# Notebook: reshaping a nanobody on an MliC family protein

The binder covers a patch where helices, strands and loops of the target meet. The helices offer small, greasy residues interspersed with glutamines. Alongside them lie an aromatic strand residue and a loop carrying both acidic and basic groups. The target is an MliC family protein from unclassified Sphingomonas, and the binder is a nanobody of 119 residues.

Nobody has tested binding here: every structure and every outcome below is computed by a prediction model, not measured.

Target: MIELALFLAAFAPSSFDCAKASSNAQRLVCGDAGLAAMDVEVDRLFKLALRDRALRPATSAQLRAVQRGWIKGRDDCWKADDLRRCVLANYAQRIHQLRQGYANARSQDGKGRSLGPFAYRCAGLGALVGATFINTGPGAVWIEWADKGMALPQARSASGARYAGTQTDSGYVFWIKGRSATLQRPGQRGLTCTQDETG

Starting nanobody: QVQLVESGGGLVQAGGSLRLSCTASGRTSSISRNAWFRQAPGKEREFLATVFWYNGKTYYMDSVKGRFTISRDKGKNTVYLQMDSLKPEDTAVYYCTAQVIGVRGEDYWGQGTQVTVSS

A model of the two together, with the target as the first chain:
């Protein structure tokens, strides 16, 4: 039996009107439930950050300016070799930035799909690793330390939560088991990490 | 714990240029972003520009885009604000800030450096 795909098939829920999607990135988000869920999460975090009654006008201006620039950056993903990977990385990065930068964005996590950032101390690494977890099925993590930052999609694992890079991020693995983690970098021995109490 | 010290302020004529520096010390390897703000006498503090460390991406307020450039030197733990085509309304105390991975709460702030643009 051939299933007729109706031209009016429902779009995945997103923060913008999918009937008016005008970029390759927007159309991808509208057709991908996981990316659409990340889009909703960015919008939720952004609105929470803006609604902080203690937010000073200059900080609100910064938040809005970065958001506008981020939207342009996401919509430039058509220039990348892998559109989906670029869009996913842009969403994971923004979720992390909003959570890192704005305390009120973290105030209602029971209603959201992201947690963190958490700080990890990895043996032999000269910097803390910031990790923000995104559970939009399938999940992702944004990890960042020093001058490095990347989104790692969730991969299969027998235990814990395993996140592994693809393409240019191949060889990076962040594997969580309880409060411990392993950070693997390409061609290097894996580092043992523990969650720092500050985050 | 990160300490920030701004320098490079001073008196300059309208149309001139200045380059501000912000040197970080302490746990600088955990810095995730820097920003520049300013505050003129009797006015609210104003956001100018920000840079993210992991990829060097920058964002500006429209009021300074094209005239001001934020940049960084990872080897010197220093962030710069290049200010060109200065106007008397750019007269203010300029502050740099840093956000640090794993730190809850507000960004770290420098003490500020005075910029005075004469007509």
């Amino acid at each position: 039996m051939i299933e007729l795909a109706l031209f009016l098939a429902a779009f995945a829920p997103s923060s913008f009107d999918c009937a008016k999607a005008s970029s390759n990135a927007q159309r991808l988000v509208c057709g991908d439930a996981g990316l659409a869920a990340m889009d909703v999460e960015v919008d939720r975090l952004f609105k929470l950050a803006l609604r902080d009654r203690a937010l000073r006008p200059a900080t609100s201006a910064q938040l809005r300016a970065v958001q506008r620039g981020w939207i342009k950056g996401r919509d430039d993903c058509w220039k990348a070799d892998d559109l989906r990977r670029c869009v996913l990385a842009n969403y994971a990065q923004r979720i992390h930035q909003l959570r890192q930068g704005y305390a009120n964005a973290r105030s209602q996590d029971g209603k959201g799909r992201s947690l963190g950032p958490f700080a990890y101390r990895c043996a032999g690494l000269g910097a803390l690793v910031g990790a923000t977890f995104i559970n939009t099925g399938p999940g992702a993590v944004w990890i960042e330390w020093a001058d490095k930052g990347m989104a790692l999609p969730q991969a299969r694992s027998a235990s814990g939560a395993r996140y592994a890079g693809t393409q240019t991020d191949s060889g990076y693995v962040f594997w969580i088991k309880g409060r411990s983690a392993t950070l693997q970098r390409p061609g290097q021995r894996g580092l043992t990490c523990t969650q720092d109490e500050t985050g | 714990q990160v300490q920030l010290v701004e320098s490079g302020g001073g008196l300059v004529q309208a149309g001139g240029s200045l380059r501000l520096s912000c040197t970080a010390s302490g746990r600088t390897s955990s810095i995730s972003r820097n920003a520049w703000f300013r505050q003129a006498p009797g006015k609210e503090r104003e956001f100018l520009a920000t840079v993210f460390w992991y990829n060097g991406k920058t964002y500006y307020m429209d009021s300074v885009k094209g005239r001001f450039t934020i940049s960084r030197d990872k080897g010197k733990n220093t962030v710069y604000l290049q200010m060109d085509s200065l106007k008397p309304e750019d007269t203010a105390v300029y502050y740099c800030t840093a956000q640090v991975i794993g730190v809850r709460g507000e960004d770290y702030w420098g003490q500020g450096t005075q910029v005075t643009v004469s007509s």

Numbering runs sequentially along each chain, so the nanobody numbers follow no antibody scheme.

In the starting model, binder F52 (CDR2) rests on target V66 and Q97, and binder Y59 (CDR2) on target V66 and G69. Binder framework residues F37 and R45 sit against target A58, with F47 on Q62 and M61 on A61. Binder Y54 (CDR2) spreads over target Q93, W142, E144, K148 and G149, and K74 pairs with the acid D147. Binder S29 (CDR1) reaches the G126 backbone, while Q99 and V100 (CDR3) meet Q100. This design is the first incumbent.

## A35K with Y59R

The first variant carries two mutations. Binder A35 (CDR1) only grazes target Q62, while Y59 lies against target V66 and G69. As a result of A35K and Y59R, predicted affinity decreases by a large margin, and the incumbent stays. The model finds no reliable placement for this variant, so its new contacts can't be read. A likely problem is the charge that arginine brings to the V66 surface, though A35K may share the blame.

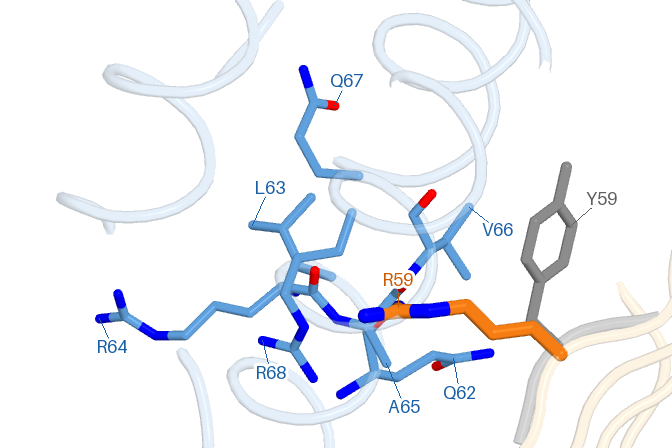
Close-up of Y59R laid onto the earlier design's pose, with the old side chain gray, the new one orange and target residues including Q62, A65 and V66 blue. Throughout, dashed lines are the polar contacts of just the one model drawn; the text counts only contacts that most of the models share.

## S32Y with G102P

Binder S32 (CDR1) lightly touches target Q100 and E144. Binder G102 (CDR3) has equally slight contact with Q100, A119, T198 and G199. The modeled complex suggests that S32Y plus G102P, versus the incumbent, greatly loosens binding to the target; the incumbent stays. Again no dependable interface emerges. Proline is rigid where glycine is flexible, which may disturb the CDR3 loop, but the bulkier Y32 is not tested separately.

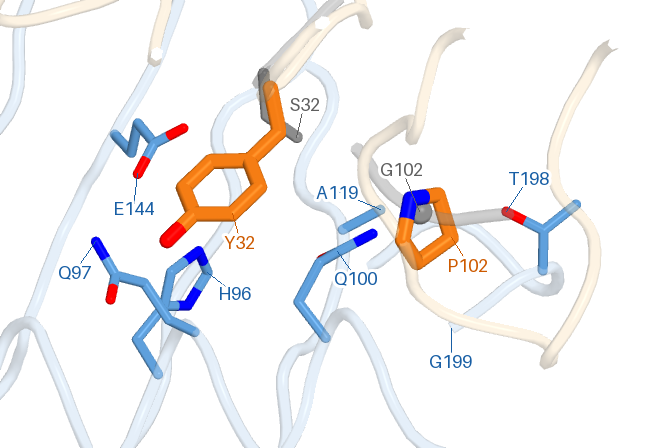
Close-up of G102P and S32Y laid onto the earlier design's pose, with target residues including Q100, A119, E144 and T198.

## Y54A with Y59W

Binder Y54 hydrogen-bonds to target Q93 and also covers W142, E144, K148 and G149. Binder Y59 again starts on V66 and G69. What Y54A and Y59W do together, basically, is sharply reduce predicted binding, so neither is carried forward. The model gives no trustworthy contacts for A54 or W59. Alanine is small and its side chain can't hydrogen-bond, so it can't replace what Y54 supplied; how much of the loss belongs to W59 remains open.

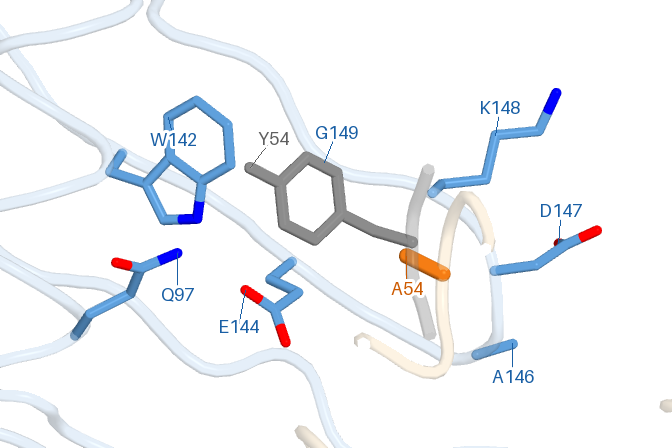
Close-up of Y54A laid onto the earlier design's pose, with target residues including Q97, W142, E144 and K148.

## F52D with Y54V

Binder F52 packs against target V66 and Q97, next to the broad Y54 contact just described. Introducing F52D and Y54V into the binder lowers its predicted affinity for the target, a plain drop, and the incumbent stays. This time the interface is readable. D52 hydrogen-bonds to target Q93 and Q97, and V54 touches W142, E144 and D147. Binder R33 gains contact with Q97 and N55 a hydrogen bond to Q93, while Q99 loses Q100. The new polar contacts apparently don't make up for the loss of two aromatic side chains, though the pair can't be separated.

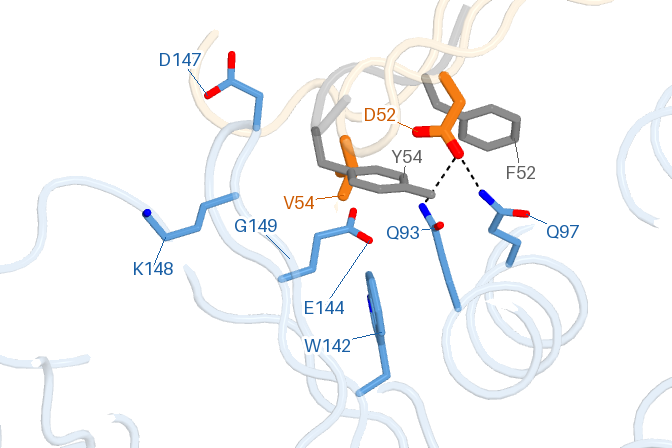
Close-up of Y54V and F52D, with target residues including Q93, Q97, W142 and E144.

## S30Y with Y59W

Binder S30 (CDR1) just reaches target L128, and Y59 still sits on V66 and G69. As a result of S30Y and Y59W, predicted affinity decreases strongly, and the incumbent is unchanged. No new contact can be assigned with confidence. Tryptophan is larger than tyrosine and may not fit against V66 and G69, but S30Y could also be responsible.

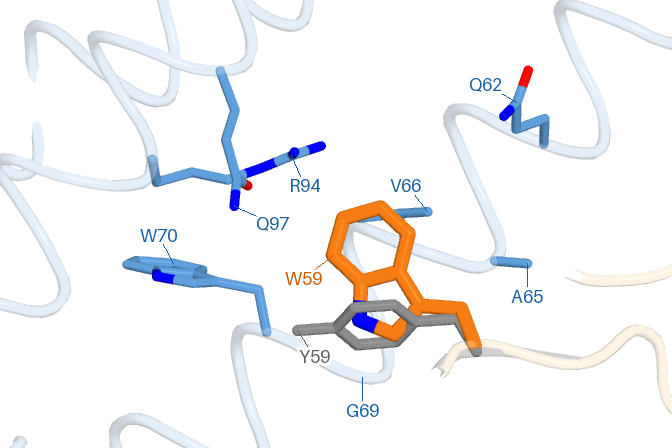
Close-up of Y59W laid onto the earlier design's pose, with target residues including V66, G69, W70 and Q97.

## Q99L

This single mutation changes binder Q99 (CDR3), which packs against target Q100. The modeled complex suggests that Q99L, versus the incumbent, tightens binding to the target by a clear step. Q99L is kept, and the variant becomes the incumbent. L99 still packs on Q100. Binder S32 gains a hydrogen bond to Q100, while the one from the V100 backbone disappears. With no polar side chain to strip of water, leucine may simply be cheaper to bury than glutamine here.

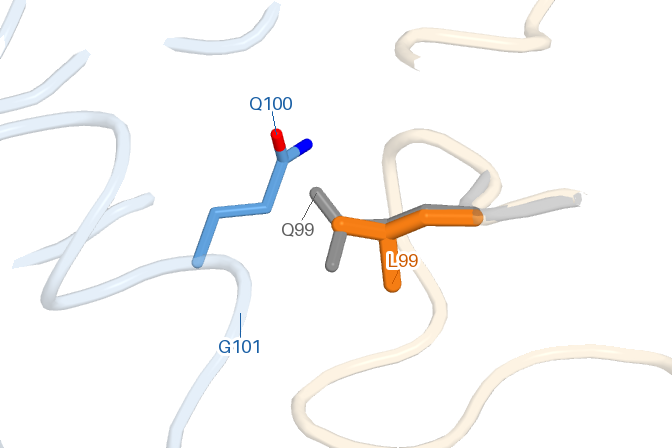
Close-up of Q99L, with target residues Q100 and G101.

## Y59F with V100T

Binder Y59 holds its place on target V66 and G69, and V100 (CDR3) now only brushes Q100. What Y59F and V100T do, basically, is cut predicted binding severely; the Q99L incumbent stays. The variant's interface is too uncertain to read. Phenylalanine keeps the ring and lacks only the hydroxyl, yet no hydrogen bond from Y59 is listed, so the contacts don't explain the result. V100T might contribute.

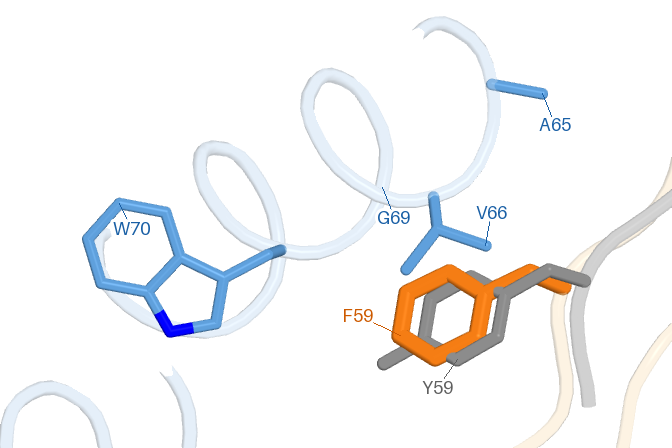
Close-up of Y59F, with target residues A65, V66, G69 and W70.

## S32V with R104S

In the incumbent, binder S32 hydrogen-bonds to target Q100. Binder R104 (CDR3) packs on target R106 despite the matching charge, and its side chain hydrogen-bonds to the P117 backbone. Introducing S32V and R104S into the binder lowers its predicted affinity for the target by a wide margin, and the incumbent stays. V32 still packs on Q100, while S104 keeps only slight contact with A103 and R106. Both mutations cost a hydrogen bond, which may outweigh any relief from separating the two arginines; which loss matters more is unknown.

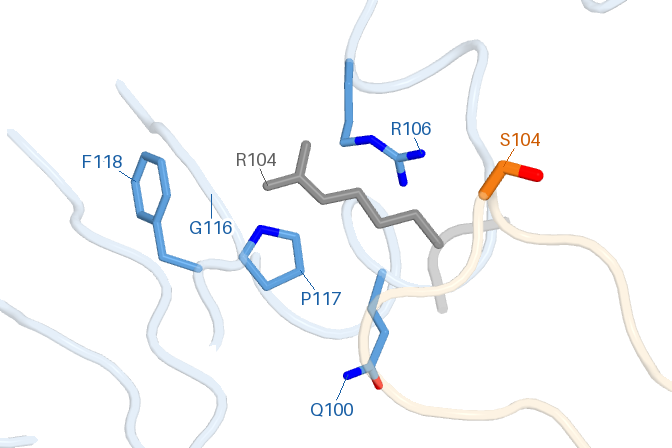
Close-up of R104S, with target residues Q100, R106, G116, P117 and F118.

## S30I with L99R

Binder S30 sits at the margin of target A127 and L128, and the recently introduced L99 packs on Q100. As a result of S30I and L99R, predicted affinity decreases heavily, leaving the incumbent in place. The model offers no reliable contacts for I30 or R99. Burying an arginine's charge where leucine sat is a plausible cost, but S30I arrives with it and can't be cleared.

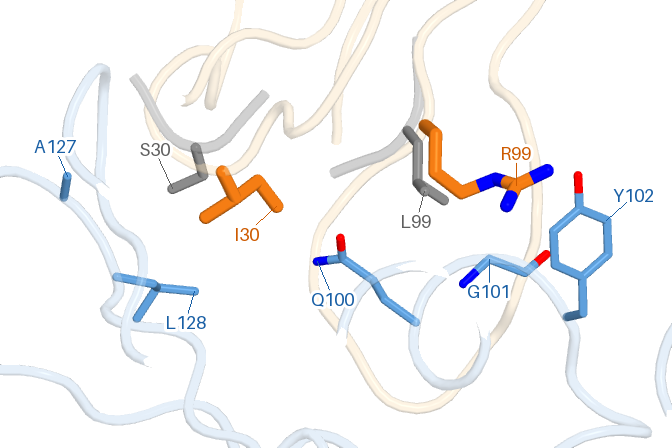
Close-up of L99R and S30I laid onto the earlier design's pose, with target residues including Q100, A127 and L128.

## W53Y with N55L

Two neighbors of Y54 change. Binder W53 (CDR2) scarcely meets target A146 and D147, and N55 (CDR2) lies at the edge of Q93. The modeled complex suggests that W53Y with N55L, versus the incumbent, loosens binding to the target drastically; neither mutation is kept. No firm interface is available to compare. L55 can't hydrogen-bond to Q93 through its side chain, which may hurt, but W53Y is not ruled out.

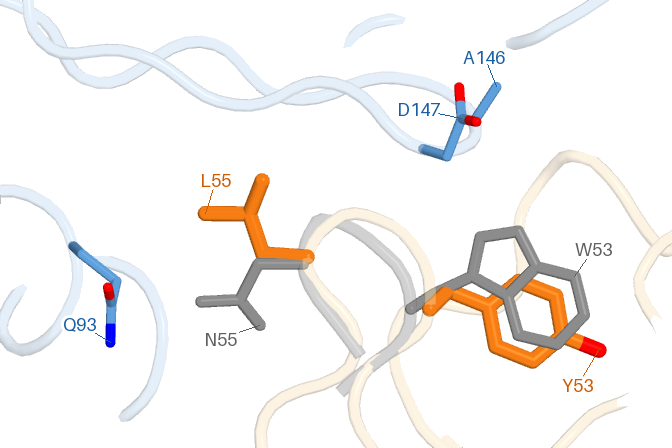
Close-up of N55L and W53Y laid onto the earlier design's pose, with target residues Q93, A146 and D147.

## W53R with Y54S

Binder W53 again begins with marginal contact to target A146 and D147. Y54 begins with its hydrogen bond to Q93 and its wide contact across W142, E144, K148 and G149. What W53R and Y54S do, basically, is boost predicted binding clearly. Both are carried forward with Q99L in the new incumbent.

The R53 side chain hydrogen-bonds to the A146 backbone and forms a salt bridge with D147. S54 gives up much of the tyrosine's coverage but hydrogen-bonds to Q93 and E144. Elsewhere, binder N55 gains a hydrogen bond to Q93, and R72 takes over from K74 in pairing with D147. Positive charge beside the acidic D147 is a likely benefit, though the two mutations' shares are unresolved.

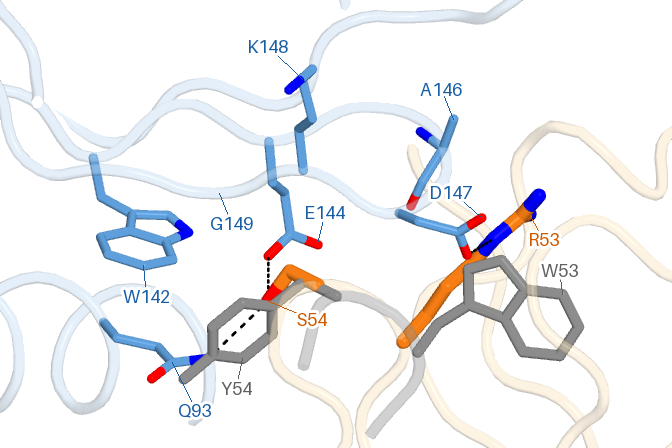
Close-up of Y54S and W53R, with target residues including Q93, E144, A146 and D147.

## V100I

Binder V100 barely reaches target Q100, and this mutation adds a single methylene group there. Introducing V100I into the binder keeps its predicted affinity for the target about the same, so the incumbent stays and V100 remains. I100 makes no lasting target contact, while the backbone of binder R104 gains a hydrogen bond to target R106. A side chain with so little contact probably has little leverage at this size.

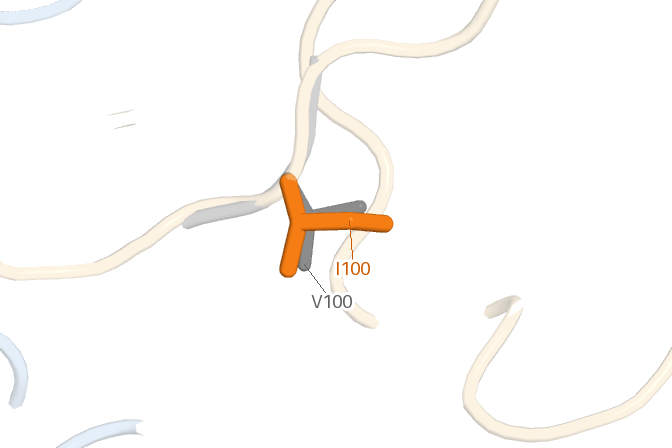
Close-up of V100I, with no target residue close enough to be drawn.

## S30D with N55D

Binder S30 still lies at the edge of target L128, while N55 hydrogen-bonds to Q93. As a result of S30D and N55D, predicted affinity increases clearly, and both join the incumbent. The D30 side chain now hydrogen-bonds to the L128 backbone and packs on that residue. D55 retains the bond to Q93, and binder F47 gains contact with A61. The added polar contact at L128 is a reasonable explanation, but N55D is not isolated from it.

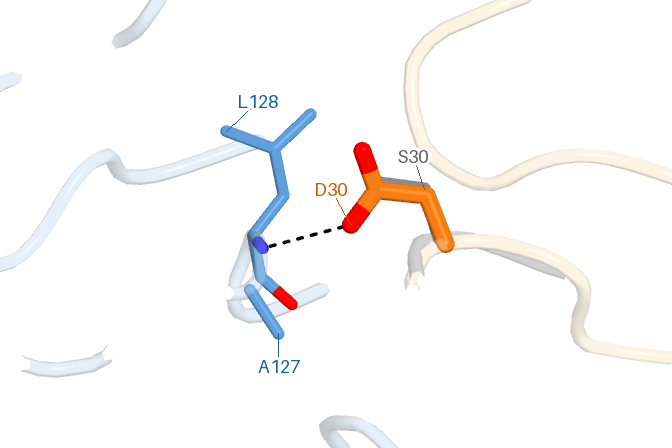
Close-up of S30D, with target residues A127 and L128.

## Y59E

Here binder Y59 changes alone, starting from its contact with target V66 and G69. The modeled complex suggests that Y59E, versus the incumbent, loosens binding to the target very strongly; Y59 stays. The predicted interface is no longer dependable. Glutamate replaces an aromatic ring with a negative charge beside V66, a probable mismatch.

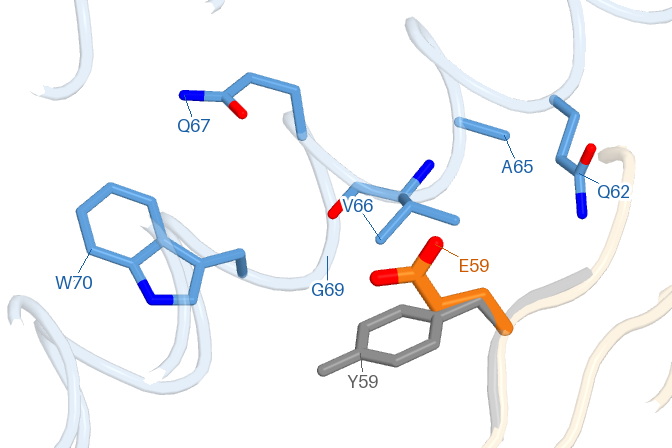
Close-up of Y59E laid onto the earlier design's pose, with target residues including Q62, V66, G69 and W70.

## R53W with S54Y

This variant restores the starting residues at two positions. Binder R53 contacts target A146 and D147, including a hydrogen bond to the A146 backbone, and S54 hydrogen-bonds to Q93 and packs on E144. What R53W and S54Y do, basically, is greatly reduce predicted binding, so the incumbent keeps R53 and S54. W53 returns to slight contact with A146 and D147. Y54 regains its broad surface and hydrogen-bonds to Q97; K74 packs on D147, but binder I101 loses L128. Broader contact evidently doesn't compensate, perhaps because the polar contacts of R53 are gone.

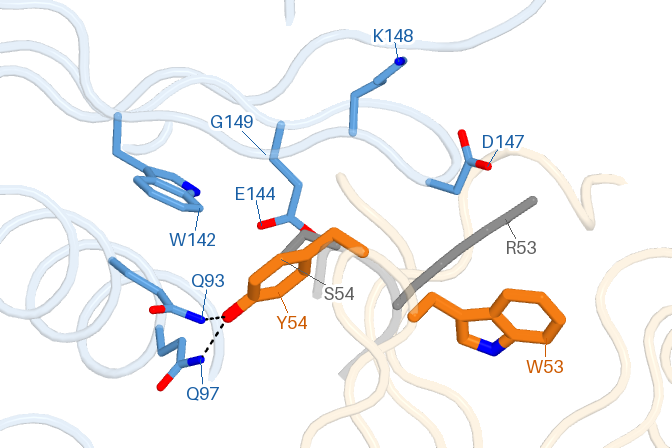
Close-up of S54Y and R53W, with target residues including Q93, W142, E144 and D147.

## The final incumbent

The overall best design carries S30D, W53R, Y54S, N55D and Q99L. It is predicted to bind far better than the starting nanobody, with a confidently modeled interface.

Final nanobody: QVQLVESGGGLVQAGGSLRLSCTASGRTSDISRNAWFRQAPGKEREFLATVFRSDGKTYYMDSVKGRFTISRDKGKNTVYLQMDSLKPEDTAVYYCTALVIGVRGEDYWGQGTQVTVSS

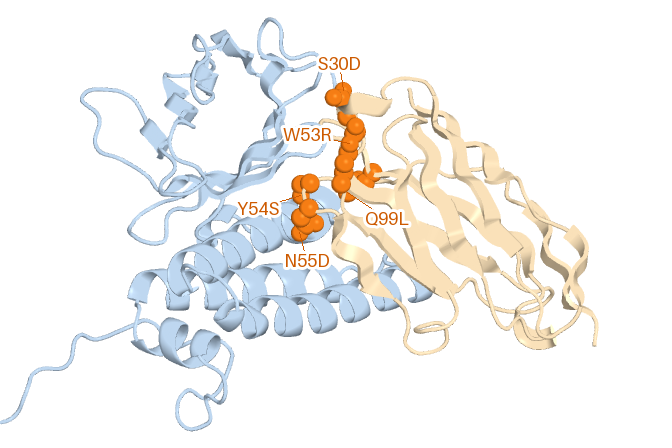
The whole final complex, with the target pale blue, the binder pale orange and the side chains that differ from the start shown as orange spheres.

## What this target wants from a binder

The predictions favor keeping tyrosine at binder position 59, against target V66 and G69. Glutamate alone is strongly unfavorable there, and every variant with arginine, tryptophan or phenylalanine also falls far behind, though always with a second mutation. At position 52, an aromatic side chain suits V66 and Q97; aspartate appears only in a losing pair.

Around target A146 and D147, the predictions favor arginine at binder position 53 together with a small, hydrogen-bonding serine at 54, near Q93 and E144. The pair gains when introduced and loses when reversed, but its members are never separated. Aspartate at 30 and 55 is also favored as a pair, with polar contacts to the L128 backbone and Q93.

In CDR3, leucine at 99 is favored against Q100 on its own evidence, while arginine there belongs to a failing pair. Valine and isoleucine are nearly interchangeable at 100. Keeping S32, G102 and R104 is the cautious choice, since changes there occur only in losing pairs. The framework contacts of F37, R45, F47 and M61 with the helical surface are never tested by mutation, so their importance remains an inference.

The main things to avoid are charge at position 59 and the assumption that more contact means stronger predicted binding: tryptophan at 53 with the broad tyrosine at 54 ranks below arginine with the smaller serine.